Researcher: The target is a transcriptional regulator from Pseudomonas, possibly just one domain: MIDSGADQNPGLFPRSLHRPENEDDYDALVLAIDELLDITGDDESHPLMSLVDIIGDWIEEWDHTHHPMAQASGEEVLGYMMREHGLTQSDLPGVGTQSVVSEILNGKRKLNLRQIRWLAERFNVPIDVFT

The starting design is a 74-residue minibinder: MSVLEEIAERVVSAIRNGERVTEEEIKLAFAFLRQHGIPVDPRSRRSGPSGVPRISRRTFRALEKLVEEVRRSR

Predicted complex (target, then binder):
């Protein structure tokens, strides 16, 4: 005997919609929000968007507490930009000598504000990318 | 094409193809959104079910739309 007969009242919210209490709950909510987003499409006024927002908030809360990911540091972004542009440690005069750049990339030295401003101008990106 | 636009296009393509993106790329994609006046919630980032860095689907759709919009206005 299954409880399919209990689904005769479709206006009821799912019987146990709640904040995730474990990874299985979280995984189910991720699947649910993906399905809701398929239904709503690009319609930001869709009636289901309030449910999308609730579930999204729960997922983000769980991620913040259980799956924290540090935002990439300015030094990590520098390394990425150098790889993407084929730049060597000697190609950044506004940051410093090759040894200064090496120490920054190895975590022995932090970028200062002057270096960050130079990098933002060099790559034509907002300065917050390197902070 | 700007550096942020180029990176954003690659991030959209990578996610569509199920390819991994790095934390650096996510930060740069968020900067692209902010540069064009689209606010992003830092909590929209998550590691995903397999520990792989990802962005929320809501943020991805915003990024995808912006990339297409900027491409068309070139």
């Amino acid at each position: 005997m299954i409880d399919s007969g209990a689904d005769q009242n479709p206006g009821l919210f799912p019987r146990s919609l709640h904040r995730p209490e474990n990874e299985d709950d979280y995984d189910a909510l991720v699947l649910a929000i993906d399905e809701l987003l398929d239904i709503t499409g690009d319609d930001e006024s869709h009636p289901l968007m309030s449910l999308v927002d609730i579930i999204g908030d729960w997922i983000e809360e769980w991620d913040h507490t259980h799956h924290p990911m540090a935002q990439a540091s300015g030094e990590e972004v520098l390394g990425y930009m150098m790889r993407e542009h084929g730049l060597t440690q000697s190609d950044l005069p506004g940051v410093g000598t090759q040894s200064v750049v090496s120490e920054i990339l190895n975590g022995k030295r932090k970028l200062n504000l002057r270096q960050i401003r130079w990098l933002a101008e060099r790559f034509n990106v907002p300065i917050d990318v390197f902070t | 094409m700007s550096v942020l636009e180029e990176i954003a296009e690659r991030v959209v393509s990578a996610i569509r193809n199920g390819e991994r993106v790095t934390e650096e790329e996510i930060k740069l994609a968020f900067a692209f959104l902010r540069q064009h006046g689209i606010p992003v919630d830092p909590r929209s980032r998550r590691s995903g079910p397999s520990g792989v860095p990802r962005i929320s689907r809501r943020t991805f759709r915003a990024l995808e739309k912006l990339v297409e919009e900027v491409r068309r206005s070139r």

Where do they meet?

Modeller: The binder's first two helices cover a hydrophobic target patch including Val77, Tyr80, Met81 and Val129. Its strands cross target Met69, and its third helix faces an acidic surface. All structures and outcomes here are computed, so they are plausible estimates rather than measurements.

Researcher: Take R10P with K27L. Binder Arg10, in helix 1, pairs with target Glu84; Lys27, in helix 2, hydrogen-bonds to the target backbone at Ala72, Val129 and Thr131.

Modeller: This mutant ranks far below the start and cannot be placed reliably. Proline may disrupt the helix, and leucine's side chain cannot donate hydrogen bonds.

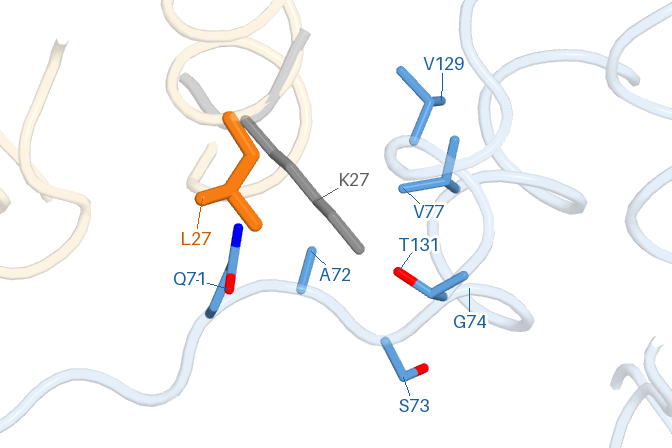
K27L on the earlier pose near target Ala72, Val129 and Thr131, with the old side chain gray, the new orange and the target blue. Dashes in these pictures mark polar contacts in a single prediction; the text follows the consensus of the predictions, so the two can differ.

Researcher: And R10K with S56H? Arg10 has that salt bridge, while the binder's loop residue Ser56 has no steady partner.

Modeller: It comes out ahead in the prediction and becomes the incumbent, the design further edits build on. Lys10 keeps the bridge; His56 touches target Ile59 and hydrogen-bonds to Asp63. Those added contacts may explain the gain, though neither edit is isolated.

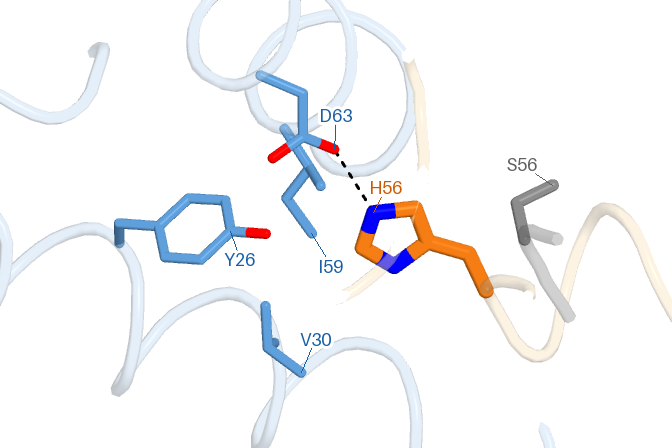
S56H near target Ile59 and Asp63.

Researcher: What about R43F with R58L? Binder Arg43, in a loop, touches target His64; Arg58, in helix 3, pairs with target Asp53, Asp57 and Glu60.

Modeller: Computed binding goes down. Phe43 meets target Asp63, His64 and Pro68, and Leu58 meets target Ile33. That packing probably cannot replace the salt bridges.

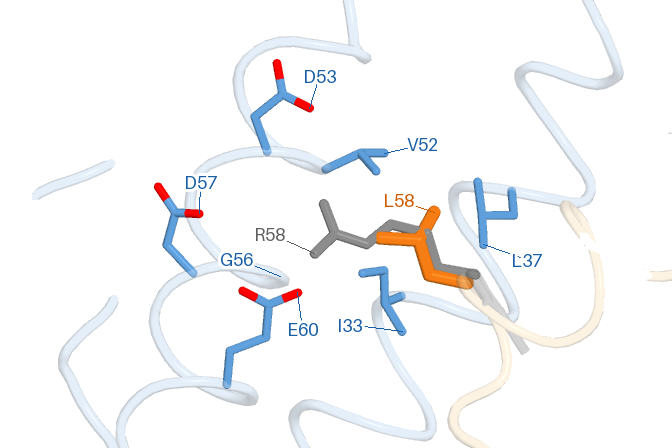
R58L near target Ile33, Asp53, Asp57 and Glu60.

Researcher: V3I with R58N? Binder Val3, in helix 1, rests against target Met81 and Val125; Arg58 holds the acidic cluster.

Modeller: The mutant ranks lower. Ile3 adds target Phe123, but Asn58 finds no lasting contact, again suggesting that a long, positive side chain matters there.

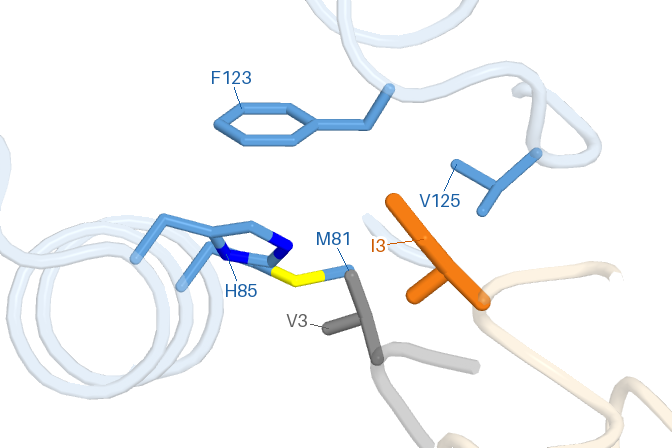
V3I near target Met81, Phe123 and Val125.

Researcher: K27R with R58D changes both the binder's backbone-gripping lysine and that same arginine.

Modeller: It falls far behind in the prediction, and the pose shifts. Arg27 still bonds to the target backbone, while Asp58 has no steady partner. Repulsion from the acidic cluster is a likely cause.

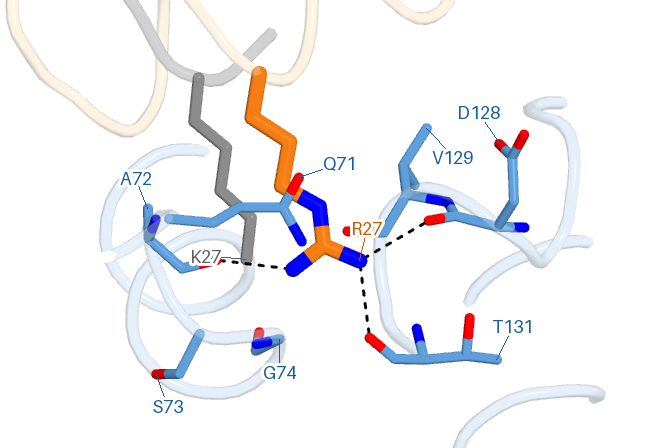
K27R near target Ala72, Asp128, Val129 and Thr131.

Researcher: E25W with P42T? Binder Glu25, in helix 2, hydrogen-bonds to target Tyr80, and loop residue Pro42 touches target Gln71.

Modeller: This ranks lower. Trp25 keeps a bond to Tyr80, Thr42 only grazes the target, and binder Leu28 loses target Val77. Either edit might disturb the fit.

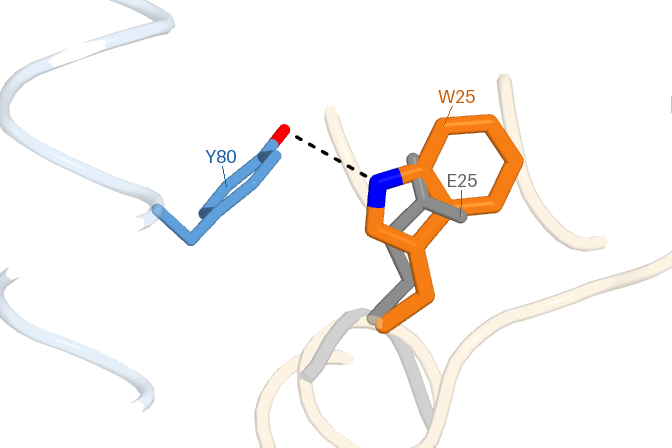
E25W beside target Tyr80.

Researcher: Consider E24A with D41N. Binder Glu24, in helix 2, lies against target Ala72, Glu76, Val77 and Tyr80; loop residue Asp41 hydrogen-bonds to target His64.

Modeller: Computed binding is about level, so the incumbent stays. Ala24 retains target Val77 and Tyr80, and Asn41 bonds to target Glu60. Removing negative charge near target acids may offset the lost packing.

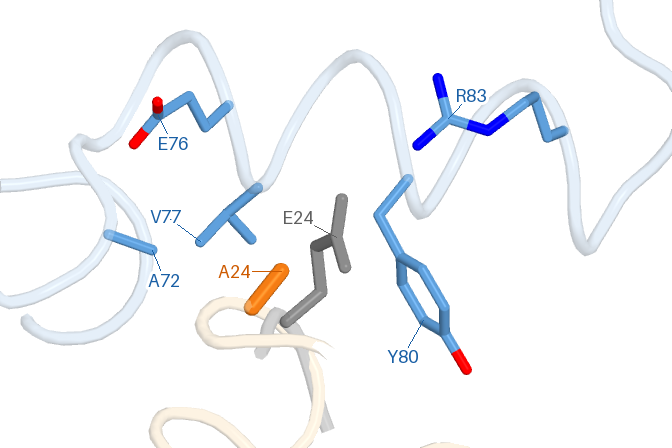
E24A near target Glu76, Val77 and Tyr80.

Researcher: K10R with E24Y? Binder Lys10 pairs with target Glu84, and Glu24 has the contacts just described.

Modeller: The pair comes out behind in the prediction. Arg10 keeps the bridge. Tyr24 bonds to target Arg83 but packs only against Tyr80, which loses its hydrogen bond to binder Glu25. The ring may fit poorly here.

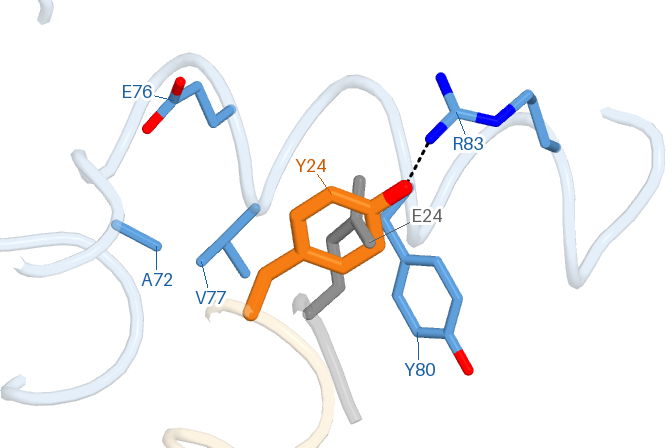
E24Y near target Tyr80 and Arg83.

Researcher: E24M with R46Y? Besides Glu24, this replaces binder Arg46, in strand 1, which pairs with target Asp34.

Modeller: Computed binding drops sharply. Met24 preserves glutamate's contacts, whereas Tyr46 trades the salt bridge for packing against target Asp63. Binder helix 1 also loses contacts. The missing positive charge plausibly contributes.

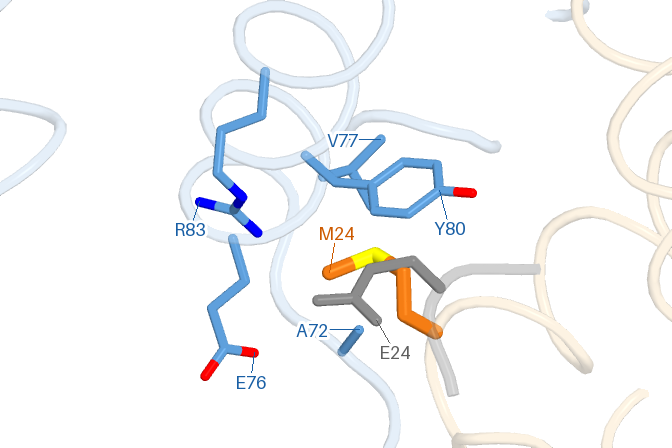
E24M near target Ala72, Glu76, Val77 and Tyr80.

Researcher: L4R with R34L? Binder Leu4, in helix 1, covers target Val125 and Pro126; Arg34, in helix 2, pairs with target Asp128.

Modeller: It ranks far lower, with no dependable arrangement of the complex. Putting charge against nonpolar residues and leucine against an acid probably mismatches both sites.

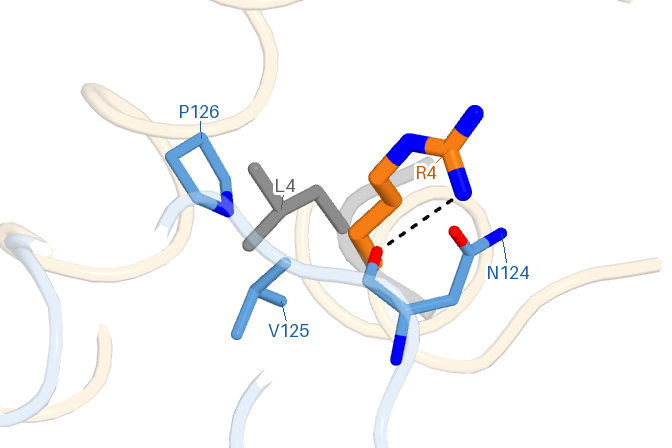
L4R near target Val125 and Pro126.

Researcher: E24D with Q35E? Binder Glu24 reaches across target Val77 and its neighbours, while Gln35, in the same helix, just brushes target Pro126.

Modeller: Predicted binding goes down. Asp24 packs only against target Tyr80 and sits near the negative Glu76; Glu35 remains peripheral. The shorter acid may keep the repulsion while giving up packing.

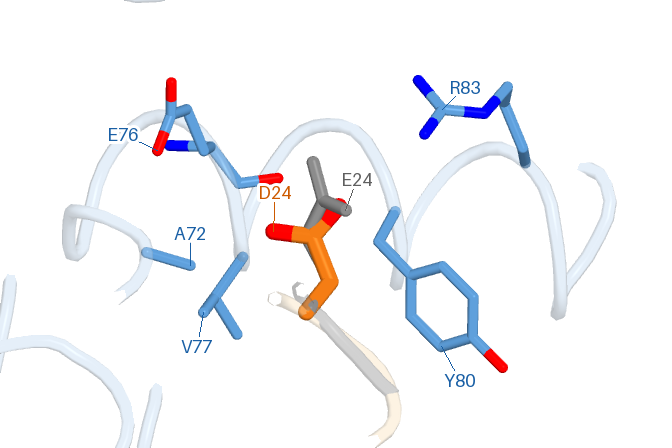
E24D near target Glu76 and Tyr80.

Researcher: I7V with L28N? Binder Ile7, in helix 1, touches target Tyr80 and Met81. Leu28, in helix 2, touches both, plus Val77 and Val129.

Modeller: That mutant lands far behind in the prediction, and its placement is uncertain. A smaller side chain and a polar one presumably cover the hydrophobic patch poorly.

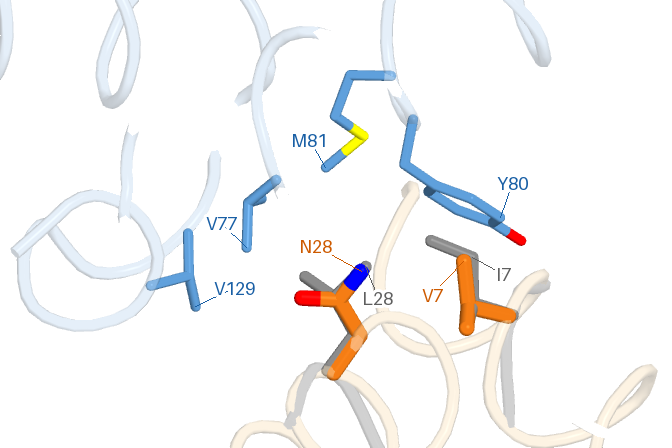
L28N and I7V on the earlier pose, near target Val77, Tyr80, Met81 and Val129.

Researcher: R45A with K65R? Binder Arg45, in strand 1, touches target Met69 and bonds to its backbone; Lys65, in helix 3, pairs with target Glu44.

Modeller: Computed binding goes up, and both edits join the incumbent. Ala45 still touches Met69, while Arg65 pairs with target Asp42 as well as Glu44. Binder Arg46 gains target Asp63 and His67, and binder Ile26 reaches Met69. Arginine's broad charged group may help, as may a resettled strand; their shares cannot be separated.

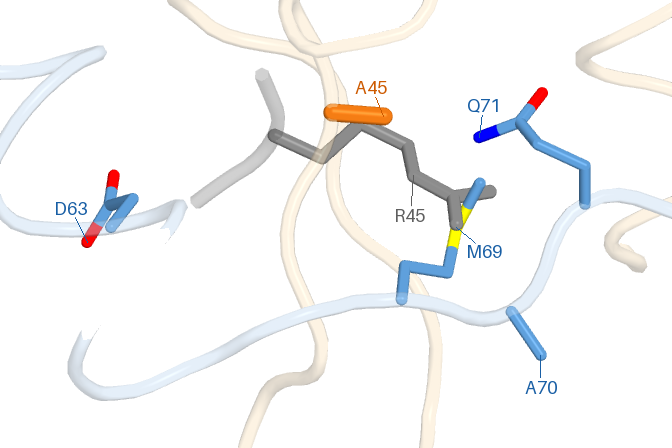
R45A near target Met69 and Gln71.

Researcher: K27R with Q35R? Binder Lys27 still grips the target backbone, and Gln35 skims target Pro126.

Modeller: The ranking is essentially unchanged, and neither edit is kept. Arg27 adds a bond to the backbone of target Asp128, and Arg35 settles against Pro126. Arginine seems tolerated at 27, which points toward R58D in the earlier large drop.

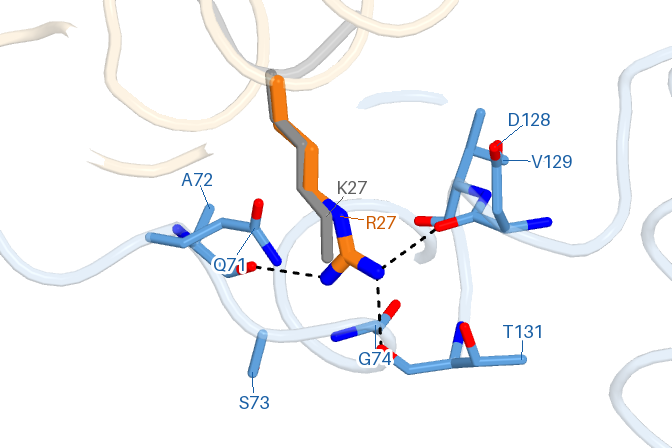
K27R near target Gln71, Ala72, Asp128 and Val129.

Researcher: E25T with L28A? Binder Glu25 bonds to target Tyr80, and Leu28 sits amid the hydrophobic patch.

Modeller: It ranks much lower, and no trustworthy pose emerges. Alanine probably leaves a gap, and threonine may be too short to reach Tyr80.

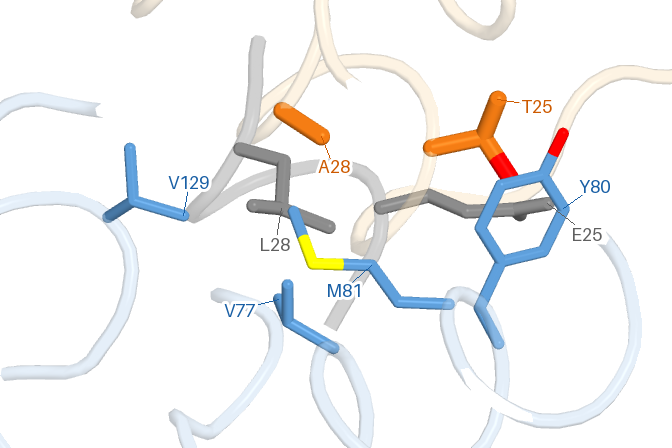
L28A and E25T near target Val77, Tyr80, Met81 and Val129.

Researcher: L4A with H56K? Binder Leu4 covers target Val125 and Pro126; His56 now touches target Glu60 and bonds to Asp63.

Modeller: Computed binding falls steeply. Ala4 scarcely reaches Val125, and Lys56 keeps Glu60 but loses Asp63. Both losses could matter, and the added positive charge does not rescue the mutant.

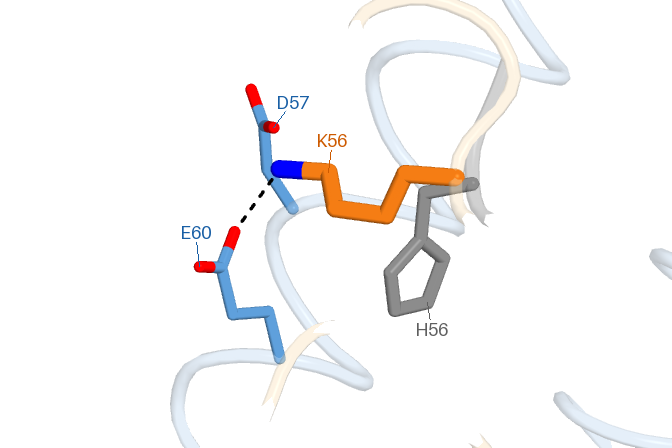
H56K near target Asp57 and Glu60, with the old binder laid onto the new pose.

Researcher: L28W with R61I? Binder Leu28 occupies the patch, and Arg61, in helix 3, touches target Leu37 and bonds to its backbone.

Modeller: The prediction puts it far behind. Trp28 keeps leucine's partners and adds target Val125 and Phe130; Ile61 touches Leu37 without the hydrogen bond. Crowding or that lost bond may be responsible, but the contacts alone don't explain so large a drop.

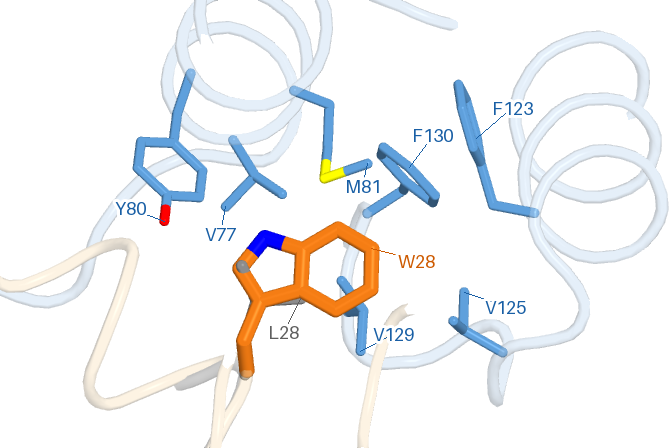
L28W near target Tyr80, Met81, Val125 and Phe130.

Researcher: L28I with A31F? Along helix 2 from the patch-covering Leu28, binder Ala31 hardly reaches target Asp128 and Val129.

Modeller: It roughly ties in the ranking, so the incumbent stays. Ile28 keeps only target Tyr80, Phe31 lies against Asp128 and Val129, and binder Arg34 loses its salt bridge. The new ring may compensate for those losses.

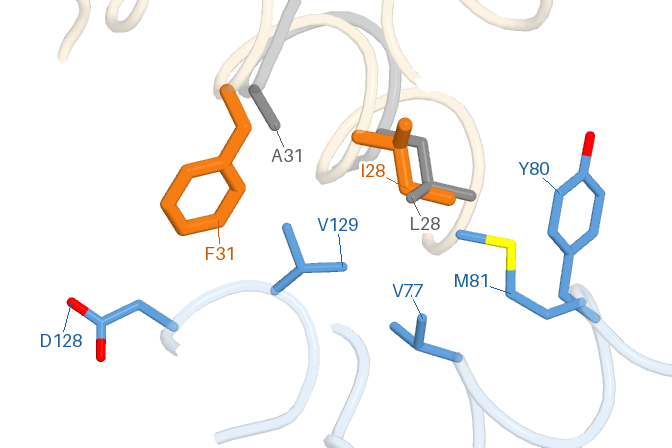
L28I and A31F near target Tyr80, Asp128 and Val129.

Researcher: Which design leads overall?

Modeller: The one carrying R10K, R45A, S56H and K65R ranks above the start, with a confidently predicted interface: MSVLEEIAEKVVSAIRNGERVTEEEIKLAFAFLRQHGIPVDPRSARSGPSGVPRIHRRTFRALERLVEEVRRSR

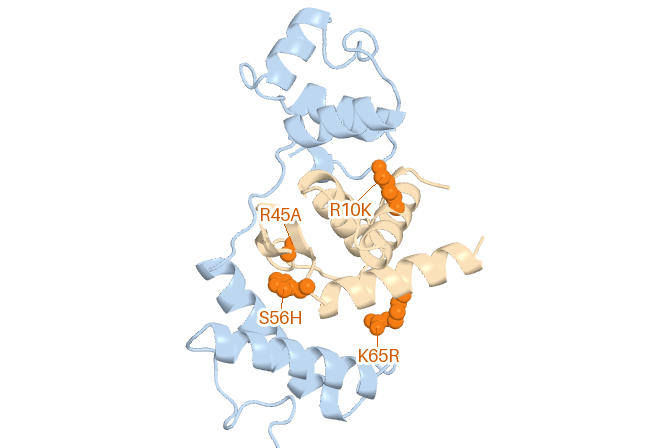
The final complex, with the target pale blue, the binder pale orange and side chains that differ from the start as orange spheres.

Researcher: What does this target want from a binder?

Modeller: The predictions favor medium-sized hydrophobic side chains at binder positions 3, 4, 7 and 28, covering the target patch around Tyr80, Met81, Val125 and Val129. At its rim, they favor lysine or arginine at 27 to bond with the target backbone, while binder Lys10, Glu25 and Arg34 meet target Glu84, Tyr80 and Asp128 respectively. Along the acidic surface, they favor binder arginines at 46, 57, 58, 61 and 65, with histidine at 56; alanine suffices at 45.

They disfavor removing the positive charge at binder 46 or 58, putting proline in helix 1, shrinking or charging Leu4, and placing tiny, polar or very bulky residues at 28. Because the edits come in pairs, each of these single-position preferences is an inference.